Scientist: The target is the phenylacetic acid degradation protein PaaD from Actinomycetes: MGGGVPGGQARRRGRLRRTGHGPELARSPGVSGVDAASRTLGITVESVGPGRARLRMRVTADMVNGHGLAHGGYVFLLADAAFDRACNCGGPLTLAQSAQVTFVRPVMPGDELVAEATERVRYGRHGVYDVTVSRPSGQIVAEFRGQSITLPRTSCTS

The starting minibinder is: HELPKMTITMRYLDGDLDEDDALQTLRAFLRYFESKGQDFSITLEDADGDRLSLDASEVRAILSS

This is the structural model for those sequences.
């Protein structure tokens, strides 16, 4: 019971900007490199290696809720993209099975978020990866753990 | 050919989760996972530990009403 503190949402505007279809995003089907979903969010890859990836995303006004804070879903999607790149660098196709994220600091419009994914363990066809999402200052805004499964063959290609 | 269903838990330890934020998260996730062809379920947990769990079909039902 206990319930949350309701006062923090008093300024719900319902004015979510879905302008993620801005100039850059409207141009992009079929481009090689990063996937289309990551590109739509403005996610860029800084580095990728076996079991690790570092990605970046600028928080835009259309990612922000009525309190002036970024929706946690966008922070999750940045972390998921980093997880995907880390587990798919140079190896067989690997898919996400589950993920857990904890948001520990608010994120503001204009923030430049960095997601750094690191493989923690592999066992059989499974993997566990941690992703830390932080500001360039090093201040952590979210911690993410993902569990992956590697496909045993060419199930994604014929 | 089936992709595994992704199980997602989101814990909001330092901020309020209000209804508009929840709905926009669900909308963004539906678009994202549909574009990947991947099914999902999601649990949202607030600072008091209260949970709301939905699968993708429940998310679609909420967004269409």
């Amino acid at each position: 019971m206990g319930g949350g503190v309701p006062g923090g949402q008093a300024r719900r505007r319902g004015r979510l900007r879905r302008t993620g279809h801005g100039p850059e995003l409207a141009r992009s089907p079929g481009v090689s490199g990063v996937d289309a979903a990551s590109r739509t969010l403005g996610i860029t890859v800084e580095s990728v290696g076996p079991g690790r990836a570092r990605l970046r995303m600028r928080v835009t006004a259309d990612m922000v809720n009525g309190h002036g804070l970024a929706h946690g879903g966008y922070v999750f999607l940045l972390a998921d993209a980093a997880f995907d790149r880390a587990c798919n660098c140079g190896g067989p196709l690997t898919l996400a099975q589950s993920a857990q994220v904890t948001f520990v600091r608010p994120v503001m419009p204009g923030d430049e978020l960095v997601a750094e994914a690191t493989e923690r363990v592999r066992y059989g066809r499974h993997g566990v990866y941690d992703v830390t999402v932080s500001r360039p200052s090093g201040q952590i805004v979210a911690e993410f753990r993902g569990q992956s499964i590697t496909l045993p063959r060419t199930s994604c290609t014929s | 050919h089936e992709l595994p269903k992704m199980t997602i838990t989101m814990r909001y330890l330092d901020g309020d989760l209000d209804e508009d934020d929840a709905l926009q998260t669900l909308r963004a996730f539906l678009r994202y996972f549909e574009s990947k062809g991947q099914d999902f379920s999601i649990t949202l947990e607030d600072a008091d530990g209260d949970r709301l769990s939905l699968d993708a079909s429940e998310v679609r039902a909420i967004l269409s009403s």

Colleague: All structures and binding effects here are computed estimates, untested by experiment.

Scientist: The first trial changes binder Asp14 to Met. The aspartate rests against target Phe103, Val104 and Arg105.

Colleague: Predicted affinity holds steady, so the starting design remains the reference. Methionine only grazes target Val104, suggesting that this loop's old contacts contribute little.

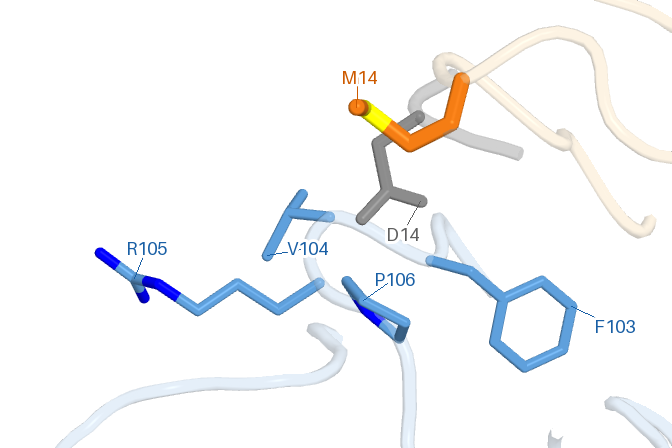
Asp14 to Met near target Phe103, Val104 and Arg105, with the old side chain gray, the new orange and target residues blue. Only one of the repeated predictions is pictured each time, with dashes for its possible hydrogen bonds; the text follows the consensus of the predictions, so the two can differ.

Scientist: What about binder Thr25 to Ile with Phe33 to Tyr? In the helix, Thr25 sits on target Gly73, while Phe33 brushes target Phe76.

Colleague: Predicted affinity falls, and the pair is dropped. The modeled placement is unreliable, so neither the new contacts nor the cause can be established.

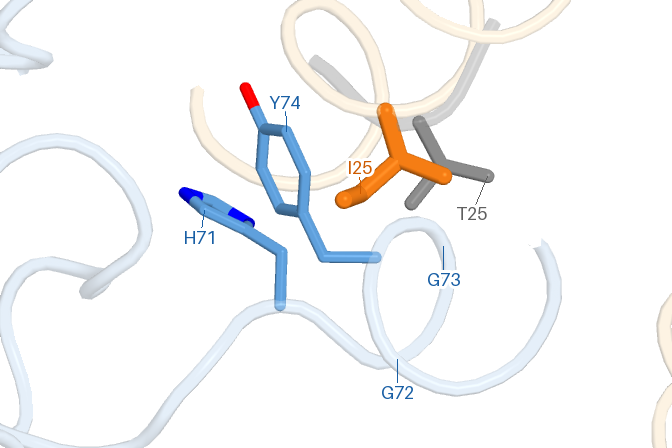
Thr25 to Ile, overlaid on the earlier pose, beside target Gly72 and Gly73.

Scientist: And Phe33 to Tyr with Arg31 to Ile? Binder Arg31 lies near target Arg18.

Colleague: That is predicted to improve binding and becomes the reference. Ile31 makes no lasting contact, Tyr33 grazes target Phe76 and Asp80, and the binder shifts. Removing repulsion between the arginines may help, though neither change is isolated.

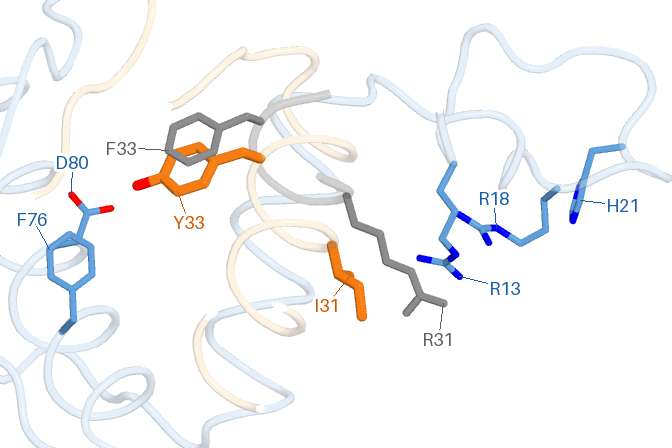
Arg31 to Ile and Phe33 to Tyr, with target Arg18, Phe76 and Asp80.

Scientist: Next come binder Met6 to Ile, Met10 to Phe and Gln24 to Gly. Strand residue Met6 covers target Ala96 through Ala99, Met10 meets target Phe76, Val101 and Phe103, and Gln24 leans on target His71.

Colleague: Predicted affinity decreases, so the reference stands. Ile6 loses target Ala99, Gly24 hardly reaches His71, and Phe10 adds Gly72 and Gly73. The rigid ring might crowd that site, but any of these changes could contribute.

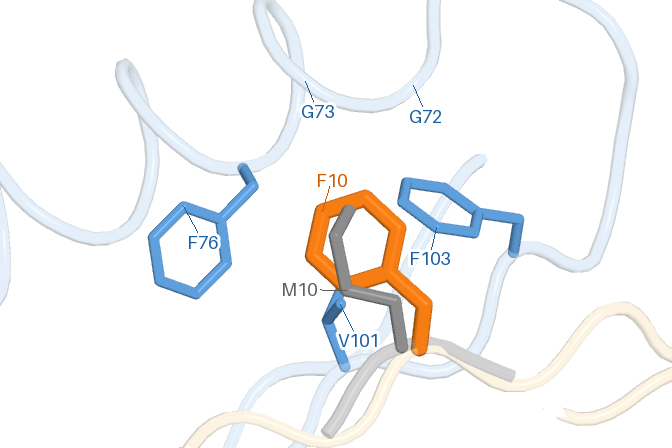
Met10 to Phe among target Gly72, Gly73, Phe76, Val101 and Phe103.

Scientist: What does Met6 to Ile do alone, on that same target strand?

Colleague: Predicted affinity is essentially unchanged, and methionine stays. Isoleucine retains target Ala96, Gln97 and Ser98, which apparently suffices. That points to the other changes in the previous trial.

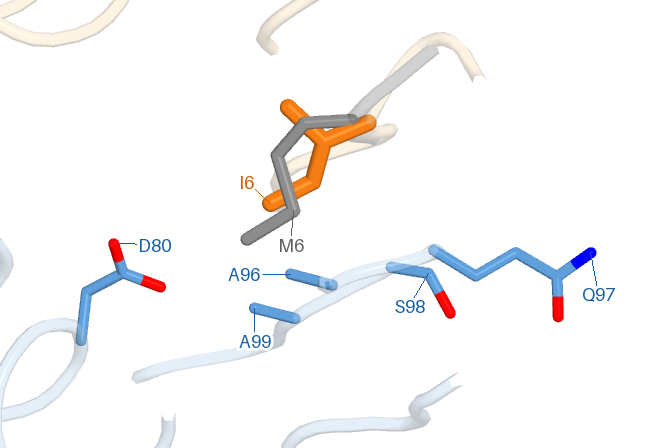
Met6 to Ile along target Ala96 to Ala99, with the old binder overlaid on the new pose.

Scientist: How about binder Phe29 to Leu? The ring contacts target Gly73, Phe76 and Leu77.

Colleague: Predicted affinity rises, giving a new reference. Leucine keeps target Phe76 and Leu77 but releases Gly73. A smaller hydrophobic group may let the helices settle together more comfortably.

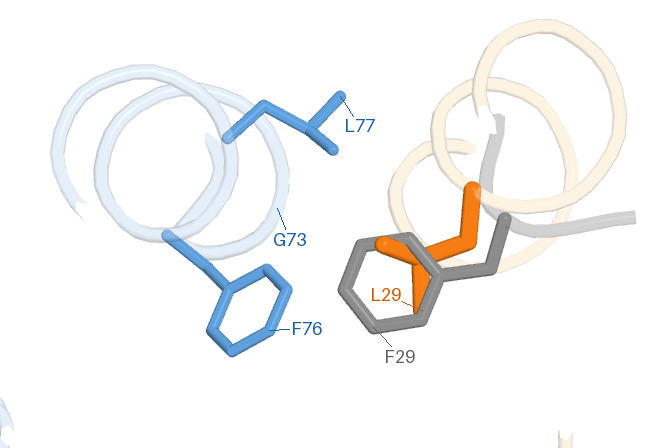
Phe29 to Leu facing target Gly73, Phe76 and Leu77.

Scientist: Now binder Thr25 to Leu. Threonine nestles against target Gly73 and hydrogen-bonds to its backbone.

Colleague: This is predicted to destabilize the complex severely and is discarded. Leucine scarcely reaches target Gly73, and binder Asp21 loses its hydrogen bond to target Gly72. The backbone exposed at these glycines probably favors a small hydroxyl-bearing partner, which would also fit the earlier isoleucine result.

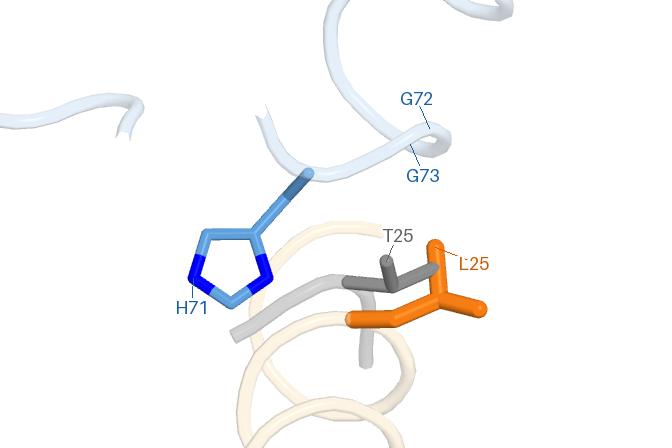
Thr25 to Leu beside target His71, Gly72 and Gly73.

Scientist: And binder Gln24 to Gly by itself, where glutamine leans on target His71?

Colleague: Predicted affinity increases, and glycine joins the reference. It barely meets target His71, but binder Asp20 and Thr25 gain hydrogen bonds to the backbone of target Gly66 and Gly72, respectively, while those to His71 and Asp80 from binder Asp21 and Tyr32 disappear. Less bulk may allow better seating. Phe10 now looks the likeliest cause of the earlier triple's decline.

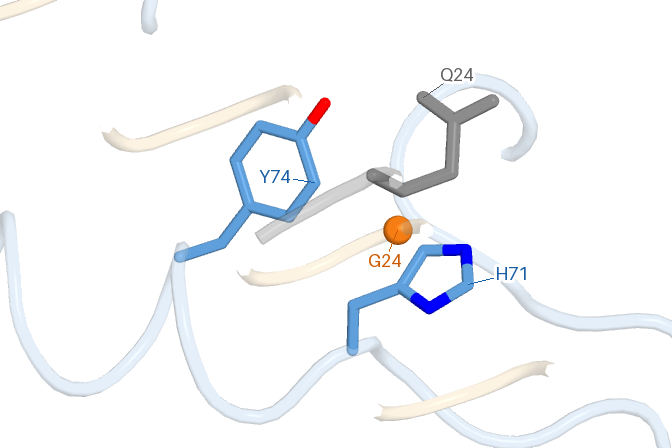
Gln24 to Gly near target His71 and Tyr74.

Scientist: Take binder Met10 to Gln with Tyr12 to Phe. Both touch target Phe103, and Met10 also meets Phe76 and Val101.

Colleague: Predicted affinity falls sharply, so neither is kept. Both retain their neighbors, but binder Thr25 loses its bond to target Gly72. Burying a polar amide among hydrophobic groups is plausibly costly, although the missing tyrosine hydroxyl could matter too.

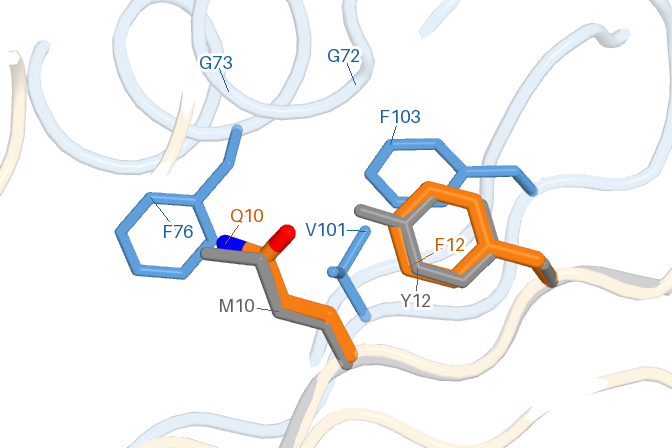
Met10 to Gln and Tyr12 to Phe by target Phe76, Val101 and Phe103, with the old binder overlaid on the new pose.

Scientist: What of binder Pro4 to Asn, Met6 to Ile and Gln38 to Arg? Pro4 rests on target Leu95, Met6 on Ala96, Ser98 and Ala99, and Gln38 skims Ala96.

Colleague: Together they are predicted to stabilize the complex and form the new reference. Asn4 disengages, Ile6 covers target Ala96 through Ser98, and Arg38 hydrogen-bonds to the target's Ala96 backbone. Binder Lys36 also gains a salt bridge with target Asp35. These polar links may explain the gain, since Ile6 alone was neutral.

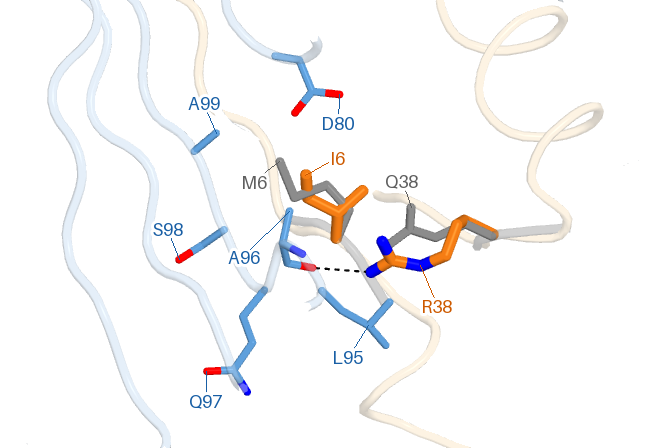
Met6 to Ile and Gln38 to Arg around target Ala96, with the old binder overlaid on the new pose.

Scientist: Then binder Asp20 to Glu, Leu23 to Ala and Gly37 to Glu? Only Asp20 engages the target, touching Arg11 and Asn65 and bonding to the Gly66 backbone.

Colleague: Predicted affinity stays level, leaving the reference in place. Glu20 preserves the hydrogen bond, perhaps the contact that matters, and the others remain unengaged.

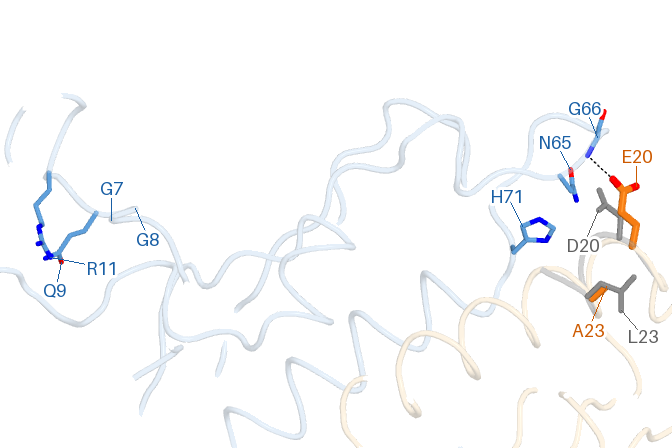
Asp20 to Glu and Leu23 to Ala, with target Arg11, Asn65 and Gly66.

Scientist: Binder Leu23 to Phe with Ser65 to Asp? Neither has a steady target partner.

Colleague: There is no real change in predicted affinity, and neither is adopted. The replacements find no partner either, which probably explains it.

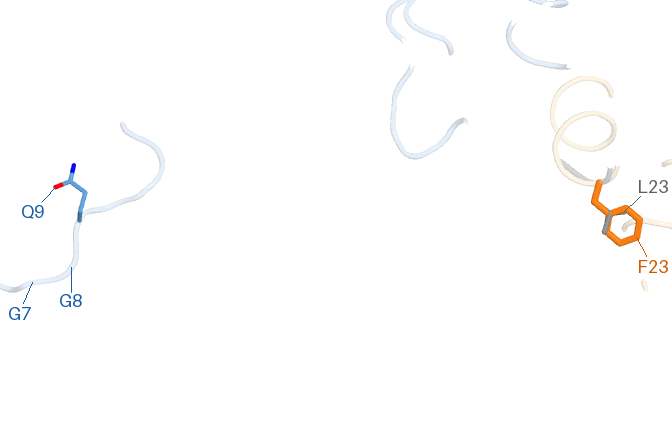
Leu23 to Phe near target Gly7, Gly8 and Gln9.

Scientist: Consider binder Glu19 to Phe and Asp21 to Tyr. Glu19 touches target Gly8, while Asp21 hydrogen-bonds to target His71 and Gly72.

Colleague: The pair is predicted to impair binding and is set aside. Phe19 loses contact. Tyr21 reaches target Asn65 and Leu69 and keeps its backbone bond to His71, but the target's Gly72 and Gly66 lose their hydrogen bonds. Added packing seemingly cannot replace them.

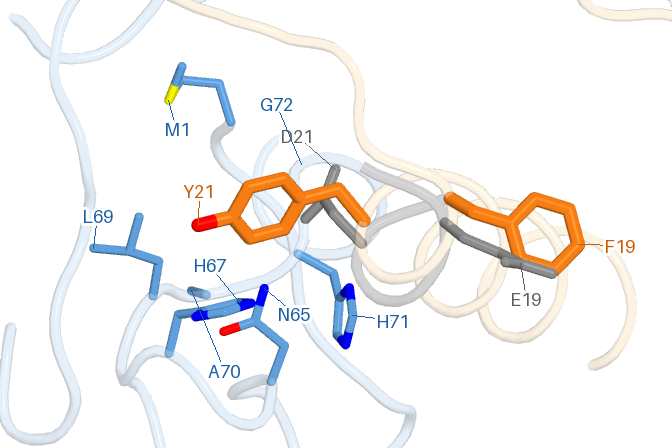
Asp21 to Tyr and Glu19 to Phe, with target Asn65, Leu69, His71 and Gly72.

Scientist: What about binder Ile8 to Tyr, Ile31 to Tyr and Arg38 to Gln? Ile8 contacts target Phe76, Ile31 is free, and Arg38 bonds to target Ala96.

Colleague: Predicted affinity decreases steeply, so the reference holds. Tyr8 adds target Ala99 and Tyr31 reaches Ala37, but the Ala96 bond and Asp35 salt bridge vanish. Crowding at target Phe76 or those polar losses could be responsible.

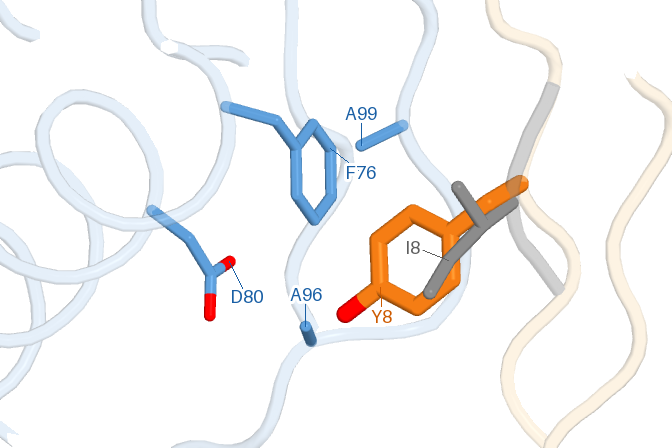
Ile8 to Tyr beside target Phe76 and Ala99.

Scientist: And binder Ile6 to Tyr, Tyr32 to Leu and Ser65 to Tyr? Ile6 lines target Ala96 through Ser98, Tyr32 meets target Ala37 and Leu77, and Ser65 is free.

Colleague: These are predicted to impair binding greatly and are rejected. Tyr6 extends to target Phe76 and hydrogen-bonds to Asp80, Leu32 keeps only target Leu77, and Tyr65 stays free. Binder Leu29 and Tyr33 lose packing, so Tyr6 may wedge the helix away, though shrinking Tyr32 could also contribute.

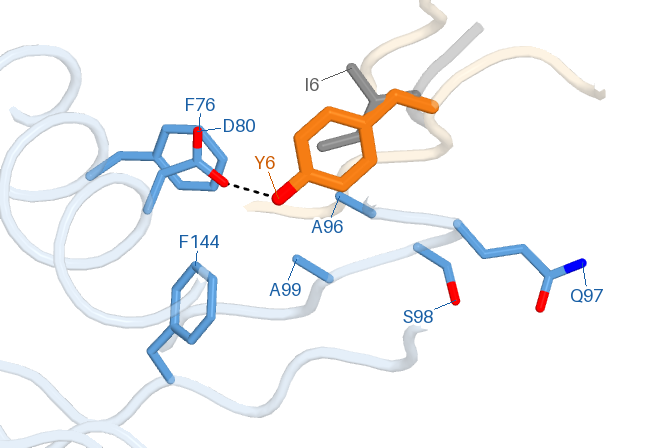
Ile6 to Tyr near target Phe76, Asp80 and Ala96 to Ala99.

Scientist: Binder Leu13 to Glu? This loop leucine rests on target Thr102.

Colleague: Predicted affinity barely moves, so leucine stays. Glutamate keeps that contact and adds a backbone-to-backbone bond with target Phe103. A hydrophobic side chain seems unnecessary here.

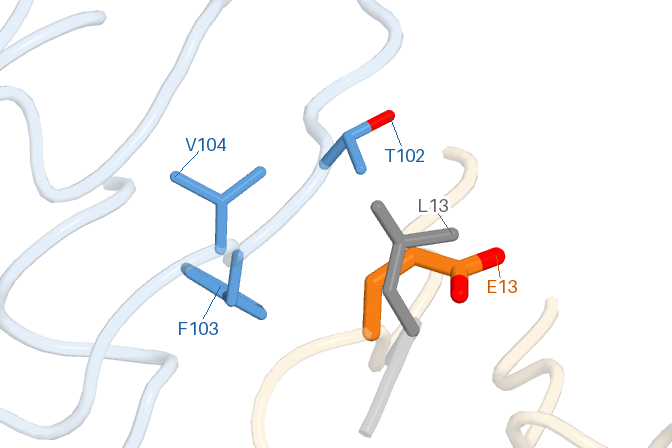
Leu13 to Glu beside target Thr102 and Phe103.

Scientist: How do binder Leu3 to Gly and Glu19 to Tyr fare? They touch target Ile149 and Gly8, respectively.

Colleague: Predicted affinity is about the same, as is the reference, which takes neither. Gly3 skims target Leu95 and Tyr19 has no partner. Both old contacts look dispensable, implicating Tyr21 in the earlier pair.

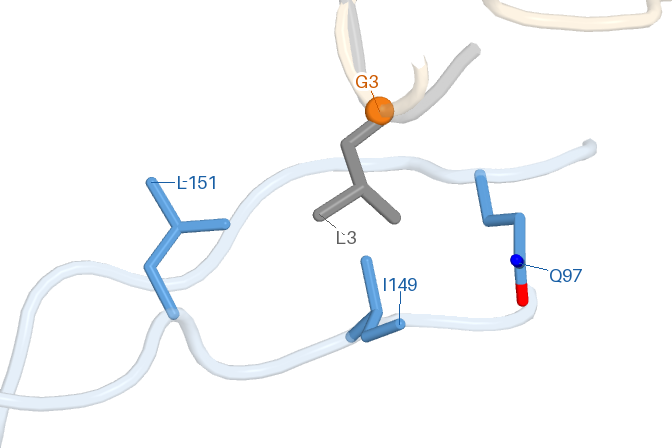
Leu3 to Gly near target Ile149 and Leu151.

Scientist: Now binder Ile8 to Leu, Tyr32 to Arg and Ser35 to Phe. Ile8 meets target Phe76, Tyr32 covers target Ala37 and Leu77, and Ser35 brushes Ala37.

Colleague: Predicted affinity falls a long way, and none is retained. Leu8 keeps target Phe76, Arg32 trades target Ala37 for a salt bridge with Asp80, and Phe35 contacts target Asp35, whose bridge to binder Lys36 breaks. Both trials replacing Tyr32 suggest its ring matters, but neither isolates it.

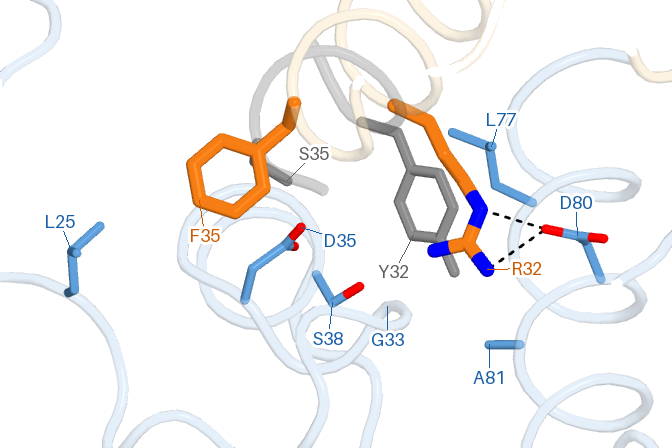
Tyr32 to Arg and Ser35 to Phe, with target Asp35, Leu77 and Asp80.

Scientist: What about binder His1 to Ser, Leu13 to Thr and Ser35 to Ala? His1 is free, Leu13 touches target Thr102, and Ser35 skims target Ala37.

Colleague: Predicted affinity rises, making this the reference. Ser1 stays free, Thr13 hydrogen-bonds to the target's Phe103 backbone, Ala35 still skims target Ala37, and binder Tyr32 gains target Leu41. The new bond or alanine's preference for helices may help, but their shares are unknown.

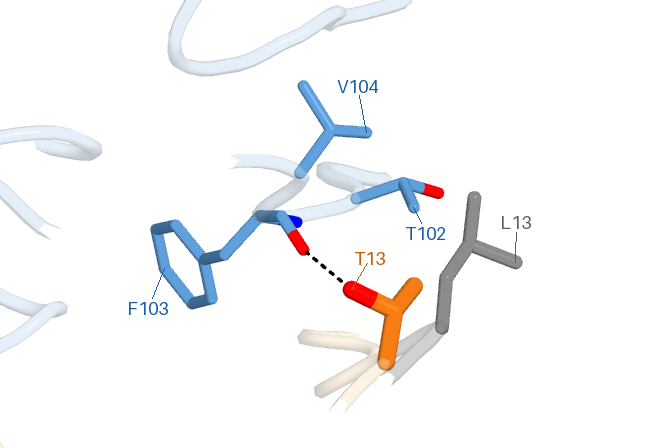
Leu13 to Thr beside target Thr102, Phe103 and Val104.

Scientist: Which design comes out best overall?

Colleague: That last reference, with a confidently modeled interface and predicted affinity far above the start: SELNKITITMRYTDGDLDEDDALGTLRALLIYYEAKGRDFSITLEDADGDRLSLDASEVRAILSS

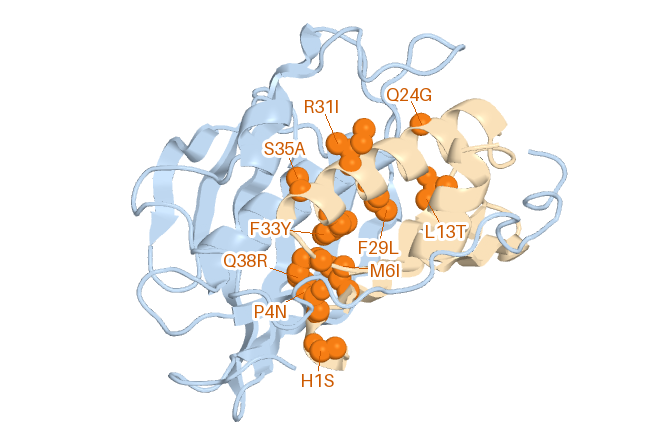
The final complex, with the target pale blue, the binder pale orange and side chains differing from the start as orange spheres.

Scientist: So what does this target want from a binder?

Colleague: The predictions favor a strand whose Thr7, Thr9 and Arg11 pair backbones with target Gln97 through Phe103. Moderately sized hydrophobic binder residues, Ile6, Ile8 and Met10, cover that target strand and Phe76.

On the binder helix, they favor Asp20, Asp21 and Thr25 bonding to the backbone at target Gly66, Gly72 and Gly73, with glycine at 24. Binder Leu29, Tyr32 and Tyr33 gather around target Leu77, the tyrosines also hydrogen-bonding to target Ser38 and Asp80. At the edges, binder Lys36 pairs with target Asp35, while Thr13 and Arg38 bond to target backbone.

They disfavor larger hydrophobic residues at binder position 25 and, less certainly because those changes came in groups, aromatic rings at 6, 8, 10 or 21, a polar residue at 10, arginine at 31, and replacing Tyr32.